# Reading a minibinder's interface with a Rho-GAP domain

The target is a Rho-GAP domain-containing protein from Lophotrochozoa, and the sequence shown may be a single domain of it. The binder is a helical minibinder of 94 residues. However plausible they look, all structures and binding effects here are computed, not measured.

Target sequence: MINFENDRWMDVNVVGSLLKLFFRKLPEPLMSYELYDLAIQISRISDHEKKLLKLKSLLVELPITNRETFKFLANHLHRIAENEPENKMNAHNLAIMFGPSLVHPQSDDPQNELTNQMIADMNLQTHIVELIIIYVNF

Starting binder: SEEDLEKLSDEEFEEALKKIREEVKKDVKEVKEKYPGAKESQIIKLLLAKAFERAIGLSEKRAKKVFKVAAEVRAENFPELKETAKEFIKEAEQ

Modelled complex:
């Protein structure tokens, strides 16, 4: 259960960095590579209600263990975001921290150069994870 | 489940790590039983998320020890990913 103690929340970045390090070593992110393009398409939807419905449908398509892991992590990040006045970690900041680690394309091709599209996609990766954190209990 | 793992002495924290190790072993058993068709990499992602939950609020030194325990249990239970677990252990030890 979350307690009111400032020193406890000051270490979220450290623990988050450890989690990101370990996720980087795994074969693929929580958002499986085959669903990545659809996730990015969903992040571009302007109608908020339509975007959330499509996102919920996307998450159902994940392997059940990936979906449960996403839900587990998002619940904890959501609770951290609810204590933002204490730890200054809102859902957007948490999504910046974790987003690309949980949602990224398969980009091991050495021929690929960093493009403006790839940079813009990183913002969309963040947006998808932010929505998952905010609406985990939808 | 204890509110203040960070308030423990180093000796008390090392004893708490033994309990956490047993909890991680139980988690592995439970996840395998609940998701019998899941790939090892999928199970490990869930176990890492549980390690994150256990580490929230700890100092860097103690958080690394929690992740190290999780990596050691992973190495014991998932032979195909044993080498990546060894890398995680080394990085957690710095």
């Amino acid at each position: 259960m979350i307690n009111f103690e400032n020193d406890r929340w000051m270490d979220v970045n450290v623990v988050g960095s450890l989690l990101k390090l370990f996720f980087r070593k795994l074969p693929e992110p929580l958002m499986s590579y085959e669903l990545y393009d659809l996730a990015i398409q969903i992040s571009r939807i302007s109608d908020h209600e339509k975007k959330l419905l499509k996102l919920k449908s996307l998450l159902v398509e994940l392997p059940i263990t990936n979906r449960e892991t996403f839900k587990f992590l998002a619940n904890h990040l959501h609770r951290i975001a609810e204590n933002e006045p204490e730890n200054k970690m809102n859902a957007h900041n948490l999504a910046i921290m974790f987003g690309p680690s949980l949602v990224h394309p398969q980009s091991d091709d050495p021929q690929n150069e960093l493009t403006n599209q790839m940079i813009a996609d990183m913002n969309l990766q963040t947006h998808i994870v932010e929505l998952i954190i905010i609406y985990v209990n939808f | 489940s204890e509110e203040d793992l960070e308030k423990l002495s180093d000796e008390e924290f090392e004893e708490a790590l033994k309990k956490i190790r047993e909890e991680v072993k139980k988690d592995v058993k439970e996840v395998k039983e609940k998701y019998p068709g899941a790939k090892e990499s999928q199970i490990i992602k869930l176990l890492l998320a549980k390690a994150f939950e256990r580490a929230i609020g700890l100092s860097e030194k103690r958080a690394k020890k929690v992740f190290k325990v999780a990596a050691e249990v992973r190495a014991e239970n998932f032979p195909e990913l044993k080498e990546t677990a060894k890398e995680f252990i080394k990085e957690a030890e710095q």

The starting design lays its second helix across a largely hydrophobic face of the target. From that helix, Leu48 meets target Phe22 and Phe23, Ala49 meets target Phe72 and Leu73, and Phe52 sits among target Val15, Leu19, Leu73, Leu77 and Phe98. Binder Lys45 hydrogen-bonds to the backbone of target Glu28 in a loop, and binder Glu53 to target His76.

The binder's third helix places Phe67 against target Val15, Leu18, Leu19 and Phe22. Its fourth brings Phe88 to target Phe22 and Lys25, while Glu87 forms a salt bridge with that lysine.

Every change is made in the binder. Each mutant is built from and compared with the running best, which at first is the starting design.

## 1. L46A

Could L46A give the binder a tighter hold on the target?

Prediction: No, a looser hold.

Leu46, in the binder's second helix, rests against target Thr69. With alanine there, the model cannot place the binder reliably, so there are no new contacts to read. The short side chain probably leaves Thr69 uncovered. The starting design remains the running best.

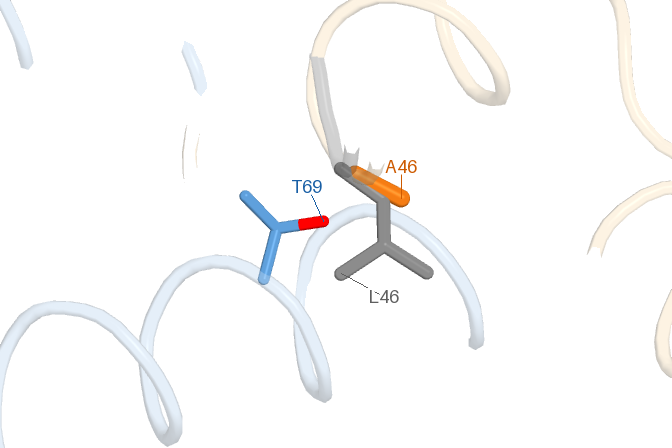
L46A beside target Thr69, with the old side chain in gray, the new one in orange and target residues in blue. Here and below, any dashes link polar atoms that lie close in one sampled model; a bond that most other predictions lack is treated as absent in the text.

## 2. A49V

Is A49V harmful or helpful?

Prediction: Very helpful, apparently.

Binder Ala49 touches target Phe72 and Leu73. Valine keeps both and also reaches target Phe23 and Thr69, which suggests that its branched side chain fills a hydrophobic hollow that alanine leaves partly empty. Elsewhere, binder Lys45 gains target Phe23 and binder Phe67 loses target Leu19. The A49V mutant becomes the running best.

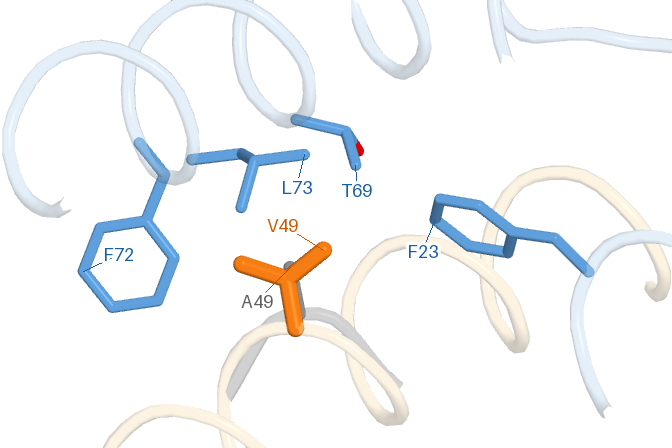
A49V among target Phe23, Thr69, Phe72 and Leu73.

## 3. I56A and A63K

Is the mutant with I56A and A63K likely to gain or lose affinity for the target?

Prediction: Likely to lose a great deal of affinity.

Ile56, in a binder loop, grazes target Val15 and Ile80. Ala63, in the third helix, lies just within reach of target Val15 and Leu18. The mutant has no dependable bound structure. A long, charged lysine may fit poorly beside those nonpolar residues, but the loss cannot be assigned to either change. Neither is kept.

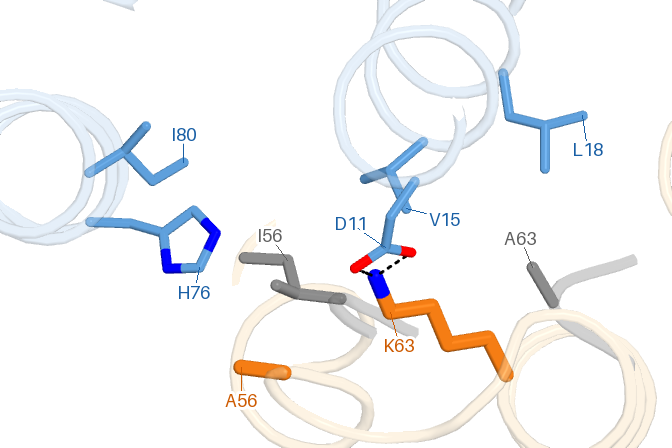
I56A and A63K with target Asp11, Val15, Leu18, His76 and Ile80.

## 4. A55L and G57I

Do A55L and G57I give the target a stronger partner than the running best?

Prediction: No, a much weaker one.

Binder Ala55 sits against target Val15 at the end of the second helix, and Gly57, in the following loop, brushes target Asp11. The model finds no convincing placement for the mutant. Both changes add bulk, and replacing glycine also restricts how a loop can turn, so crowding and backbone strain are both possible causes. The running best stands.

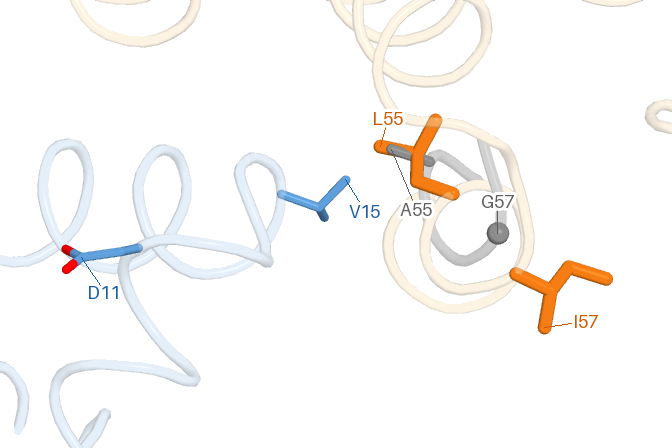
A55L and G57I near target Asp11 and Val15.

## 5. K50F

Which word fits the K50F mutant's binding: stronger or weaker?

Prediction: Weaker, by a wide margin.

Binder Lys50 lies against target Phe72 from the second helix. Pairing two aromatic rings sounds attractive, yet the mutant's position on the target becomes uncertain. Lysine can offer its carbon chain to a ring while keeping its charge in water, and a rigid phenylalanine may be unable to adopt that arrangement. Lys50 stays.

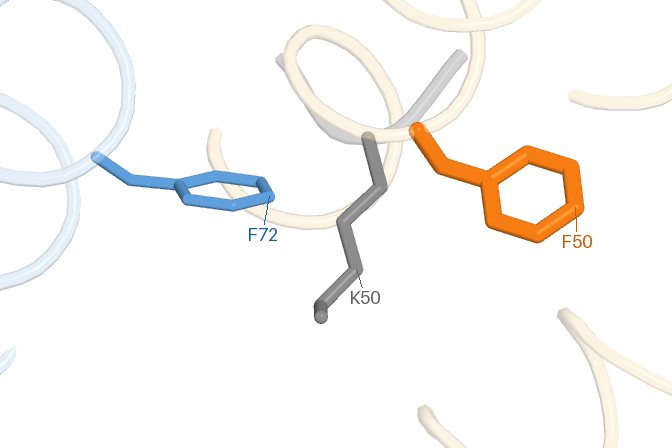
K50F beside target Phe72, with the mutant laid onto the earlier design's pose.

## 6. L46F and E53K

Could L46F with E53K tighten the binder's hold on the target?

Prediction: No, the hold loosens.

Binder Phe46 touches target Thr69, just as leucine does. In the running best, binder Glu53 contacts target His76, and lysine keeps that contact while adding target Phe72. Binder Ile56 also gains target Val15, and binder Phe67 regains target Leu19.

These added contacts do not explain the loss. Reversing the charge near target Arg79 may be unfavorable, though the two changes are not separated. Both are dropped.

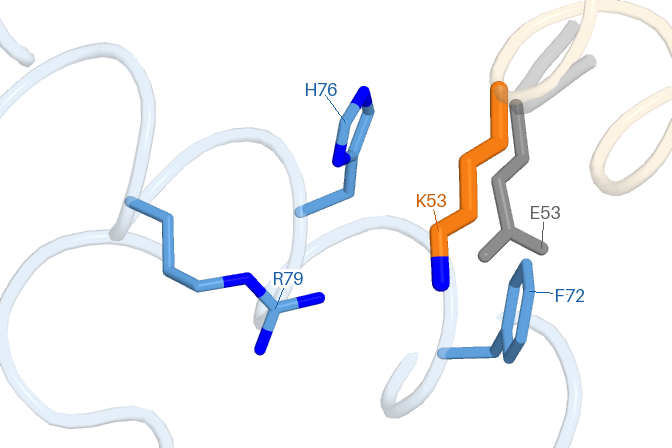
E53K with target Phe72, His76 and Arg79.

## 7. E53M and L81I

Is the pairing of E53M and L81I harmful or helpful?

Prediction: Harmful, apparently.

Binder Met53 keeps target His76 and adds Phe72, but has no acidic group to offer. In a binder loop, Leu81 skims target Leu26, whereas isoleucine makes no lasting contact. Binder Tyr35 gains target Glu68, and binder Leu48 gains target Leu19.

Meanwhile, binder Ser41, Ile44 and Lys45 lose target Pro27, Leu26 and Phe23, respectively. Loosening around the target's loop could account for the result, whichever change causes it. The running best is unchanged.

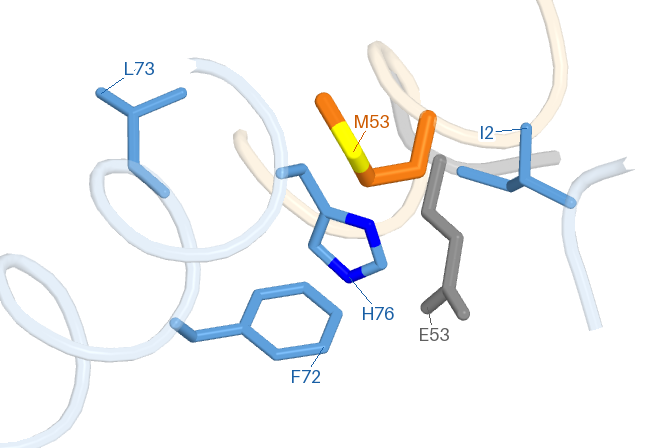
E53M with target Ile2, Phe72, Leu73 and His76.

## 8. L48I and E53D

Assess whether the mutant with L48I and E53D is likely to gain or lose affinity.

Prediction: Likely to lose affinity, and heavily.

Binder Ile48 retains leucine's contacts with target Phe22 and Phe23 and adds Leu19. Binder Asp53 touches target Phe72 and His76 and hydrogen-bonds to the histidine. Nothing in these contacts accounts for so large a drop. Isoleucine branches closer to the backbone than leucine, and aspartate favors helices less than glutamate, so either might unsettle the second helix. Neither is carried forward.

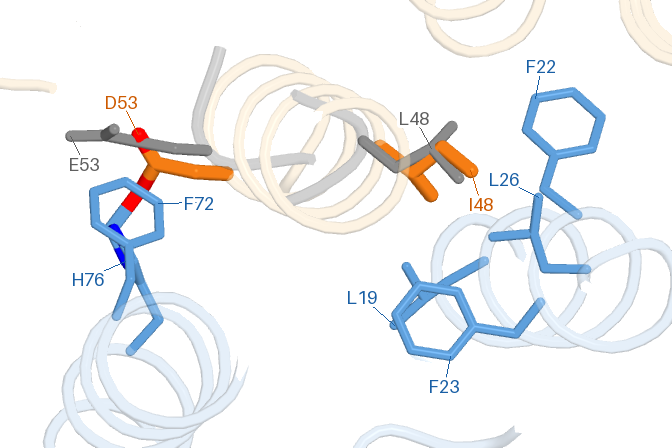
L48I and E53D with target Leu19, Phe22, Phe23, Leu26, Phe72 and His76.

## 9. I56D

Does I56D give the target a stronger partner than the running best?

Prediction: No, a roughly equivalent one.

Where binder Ile56 only grazes target Val15 and Ile80, aspartate lies against target His76 and hydrogen-bonds to it. Binder Phe52 also gains His76, binder Glu53 forms a salt bridge with target Arg79, and binder Tyr35 reaches target Glu68. Binder Lys45 loses target Pro29.

The new polar contacts may only repay the cost of drawing charged groups out of water. The A49V mutant remains the running best.

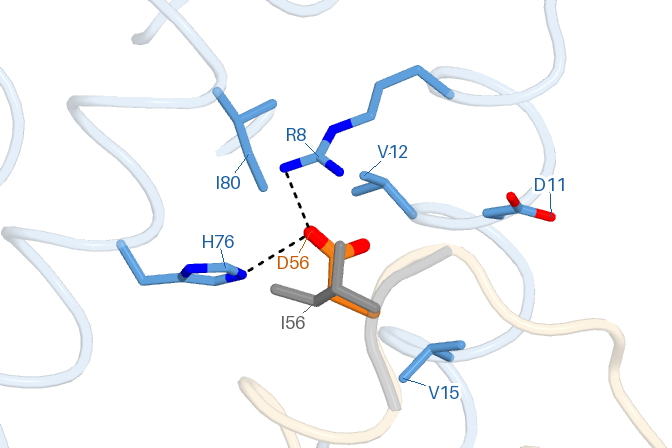
I56D with target Arg8, Asp11, Val12, Val15, His76 and Ile80.

## 10. S41Y and E60V

Pick the word for binding with S41Y and E60V: stronger or weaker?

Prediction: Weaker.

Tyr41, early in the binder's second helix, touches target Pro27 as serine does. Val60, in the third helix, keeps glutamate's contact with target Val14. Binder Lys45 gains a hydrogen bond to the backbone of target Pro27 but loses target Pro29, and binder Ala55 loses target Val15. The binder may be sitting a little differently, but neither change can be singled out. This pair is set aside.

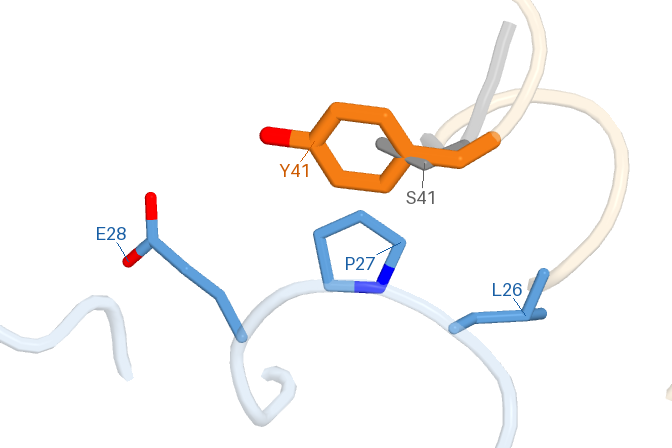
S41Y beside target Leu26, Pro27 and Glu28.

## 11. A55V

Could A55V give the binder a firmer grip on the target?

Prediction: No, a far looser grip.

Binder Ala55 touches target Val15, and with valine the model no longer settles on a bound arrangement. This change comes alone, and it agrees with the leucine result in mutant 4. The likely reading is that the gap here has room for little more than a methyl group. Ala55 stays.

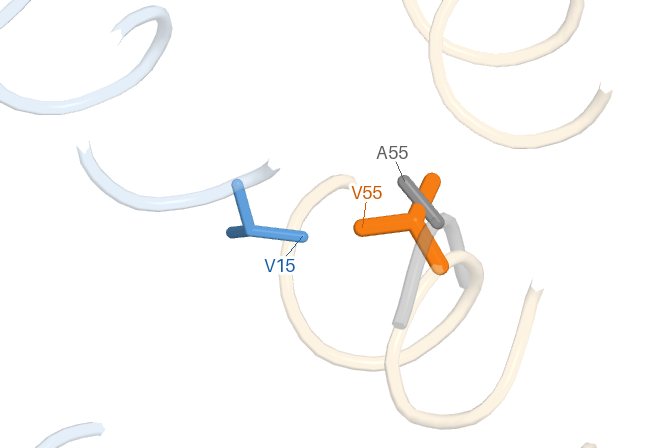
A55V beside target Val15.

## 12. L48I and L81I

Are L48I and L81I together harmful or helpful?

Prediction: Very harmful, apparently.

Binder Leu48 nestles against target Phe22 and Phe23, while binder Leu81 only skims target Leu26. The double mutant yields no trustworthy complex. Both mutants containing L48I show large predicted losses, which hints that leucine's shape matters beside those rings, although the change is never tested alone. Both leucines are retained.

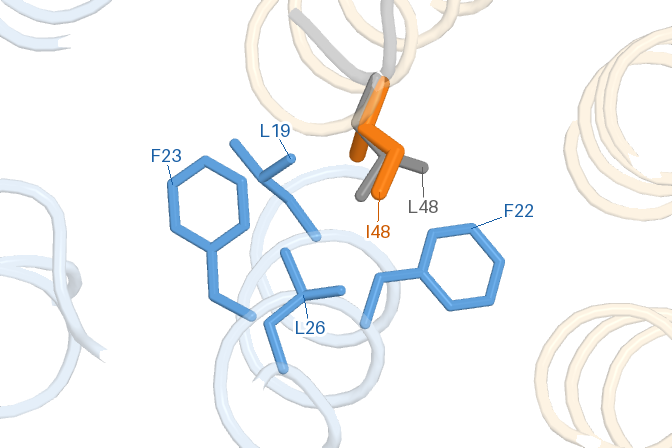
L48I with target Leu19, Phe22, Phe23 and Leu26.

## 13. I56D and F88M

Is the mutant with I56D and F88M likely to gain or lose affinity?

Prediction: Likely to gain affinity.

Binder Asp56 again trades isoleucine's glancing contacts for a hydrogen bond to target His76. Binder Phe52 again gains His76, and binder Glu53 pairs with target Arg79. In the fourth helix, Met88 keeps phenylalanine's contacts with target Phe22 and Lys25 and also reaches Leu26. Binder Glu87 now lies against target Lys25 too.

I56D alone is about neutral, so methionine appears to make the difference in this setting, perhaps because its flexible chain follows the surface more closely. This mutant becomes the running best, carrying A49V, I56D and F88M.

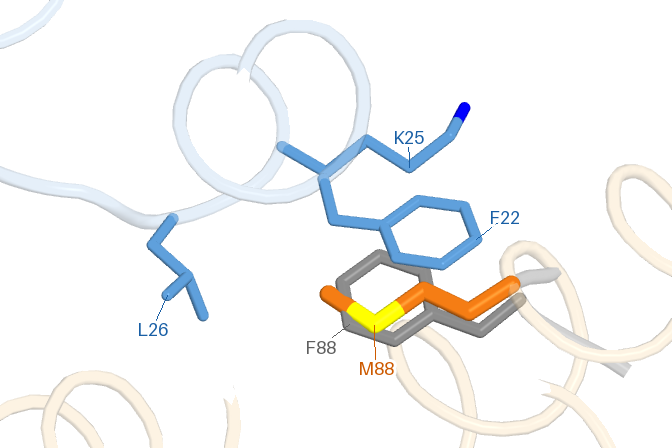
F88M with target Phe22, Lys25 and Leu26.

## 14. F52L and D56N

Would F52L with D56N give the target a stronger partner than the running best?

Prediction: No, a far weaker one.

Binder Phe52 fills a pocket lined by target Val15, Leu19, Leu73, His76, Leu77 and Phe98, while binder Asp56 hydrogen-bonds to His76. The mutant cannot be positioned with any assurance. Leucine may underfill the pocket, but asparagine removes a charge at the same time, so the cause remains open. Neither change is kept.

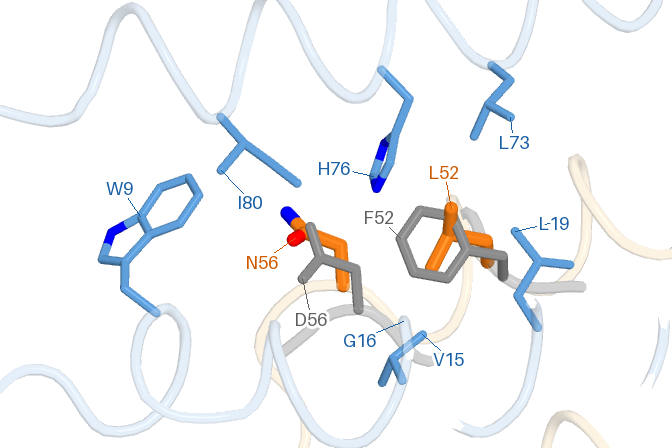
F52L and D56N with target Trp9, Val15, Gly16, Leu19, Leu73, His76 and Ile80.

## 15. V49A and M88F

Which word fits binding with V49A and M88F: stronger or weaker?

Prediction: Neither; about equal.

Both changes restore starting residues. Binder Ala49 keeps target Phe72 but gives up Phe23, Thr69 and Leu73, and binder Phe88 keeps target Phe22 and Lys25 but gives up Leu26. Binder Thr84 and Glu87 no longer lie against target Lys25.

The contacts do not explain why so little changes. Asp56 is the only remaining difference from the start, so the benefits of Val49 and Met88 seem to depend on context and may not simply add up. The running best keeps both.

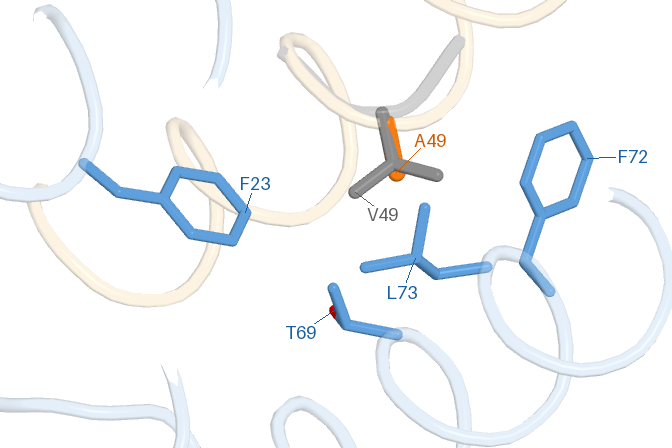
V49A among target Phe23, Thr69, Phe72 and Leu73.

## 16. L46Y

Could L46Y give the binder a tighter hold on the target?

Prediction: No, a looser hold.

Binder Tyr46 touches target Thr69 as leucine does, gaining no new partner, and binder Met88 loses target Leu26. Alanine and tyrosine each fare worse here, as does the mutant containing phenylalanine. A medium-sized aliphatic side chain therefore seems the closest fit, and Leu46 stays.

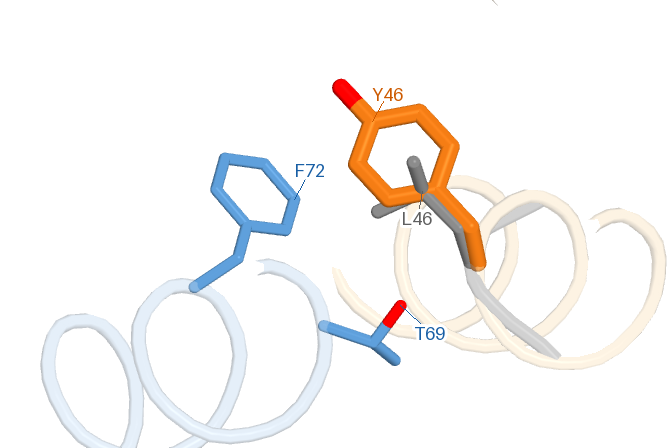
L46Y beside target Thr69 and Phe72.

## 17. S41Y and K82R

Is the combination of S41Y and K82R harmful or helpful?

Prediction: Helpful, apparently.

Binder Tyr41 keeps serine's contact with target Pro27. At position 82, in the binder's fourth helix, neither lysine nor arginine makes steady contact with the target.

An aromatic ring can cover a proline more broadly than serine can, and arginine may stabilize the binder's helix. However, S41Y also appears in mutant 10, which is predicted to be weaker, and neither change is tested alone. The credit belongs to the pair, and this mutant becomes the running best.

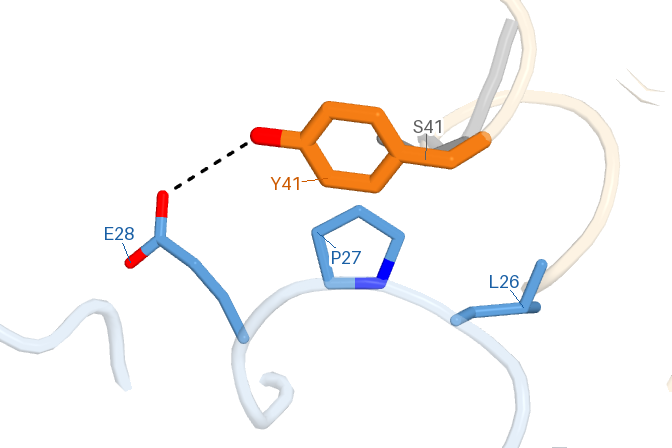
S41Y with target Leu26, Pro27 and Glu28.

## 18. L46Y and K50F

Assess whether the mutant with L46Y and K50F is likely to gain or lose affinity.

Prediction: Likely to lose much of its affinity.

Binder Leu46 and Lys50 sit one helical turn apart, against target Thr69 and Phe72 respectively. With rings at both positions, no reliable complex emerges. Each change is predicted to be unfavorable alone, and together they plausibly crowd this edge of the interface. The running best stands.

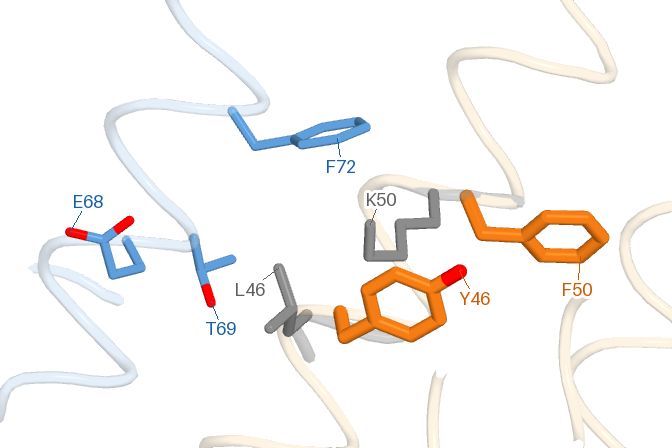
L46Y and K50F with target Glu68, Thr69 and Phe72, the mutant laid onto the earlier design's pose.

## 19. Y35F and K50F

Do Y35F and K50F give the target a stronger partner than the running best?

Prediction: No, a much weaker one.

Tyr35, in a binder loop, lies against target Ile64, Thr65 and Glu68, while binder Lys50 meets target Phe72. The model again leaves the binder's placement unresolved. K50F alone produces a large predicted loss, so this mutant says little about the value of tyrosine's hydroxyl group. Both changes are dropped.

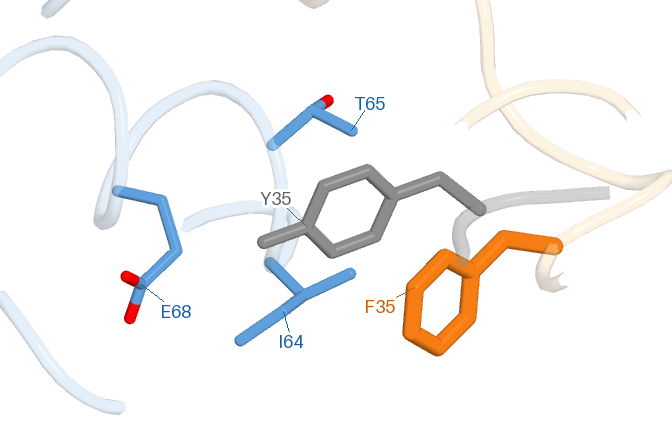
Y35F with target Ile64, Thr65 and Glu68, the mutant laid onto the earlier design's pose.

## The resulting design

The overall best is mutant 17, which carries S41Y, A49V, I56D, K82R and F88M. It is predicted to bind far better than the starting design, and its interface is modelled with confidence. In this complex, binder Asp56 also forms a salt bridge with target Arg8.

Final binder: SEEDLEKLSDEEFEEALKKIREEVKKDVKEVKEKYPGAKEYQIIKLLLVKAFERADGLSEKRAKKVFKVAAEVRAENFPELRETAKEMIKEAEQ

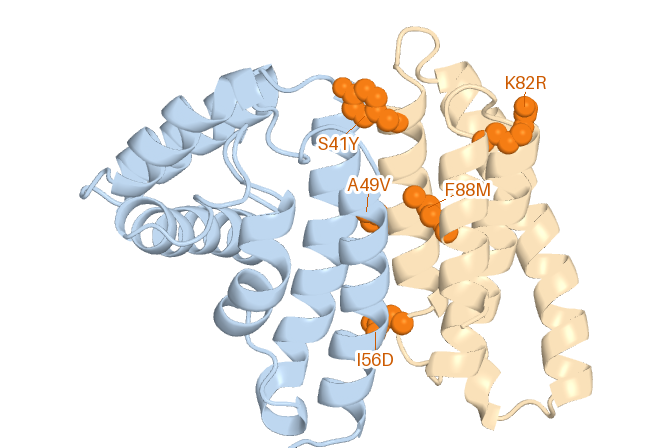
The whole final complex, with the target in pale blue, the binder in pale orange and the side chains that differ from the start as orange spheres.

## What this target wants from a binder

The predictions favor a closely fitted hydrophobic core along the binder's second helix. Phe52 supplies a large ring to the pocket around target Leu19, Leu73 and Phe98, and Leu48 lies against target Phe22 and Phe23, though neither position is varied alone. Leucine suits position 46 beside target Thr69, and position 55 appears to need something as small as alanine. Valine at 49 gives a large predicted gain in the starting design, with a less certain benefit once Asp56 is present.

Around this core, the favored design keeps side chains that are polar or flexible. Binder Lys45 hydrogen-bonds to the backbone of target Pro27 and Glu28, and binder Lys50 lies along target Phe72. Binder Glu53 and Asp56 flank target His76, while binder Glu87 pairs with target Lys25. Binder Phe67 and Met88 cover target Phe22. Tyr41, against target Pro27, is supported only together with Arg82.

The predictions argue against phenylalanine at binder position 50, alanine or an aromatic ring at 46, and added bulk at 55. More tentatively, they disfavor isoleucine at 48, a smaller residue at 52 and replacing Glu53. Added contacts alone are a poor guide on this surface, where the predictions seem to favor side chains whose size and shape match the space available.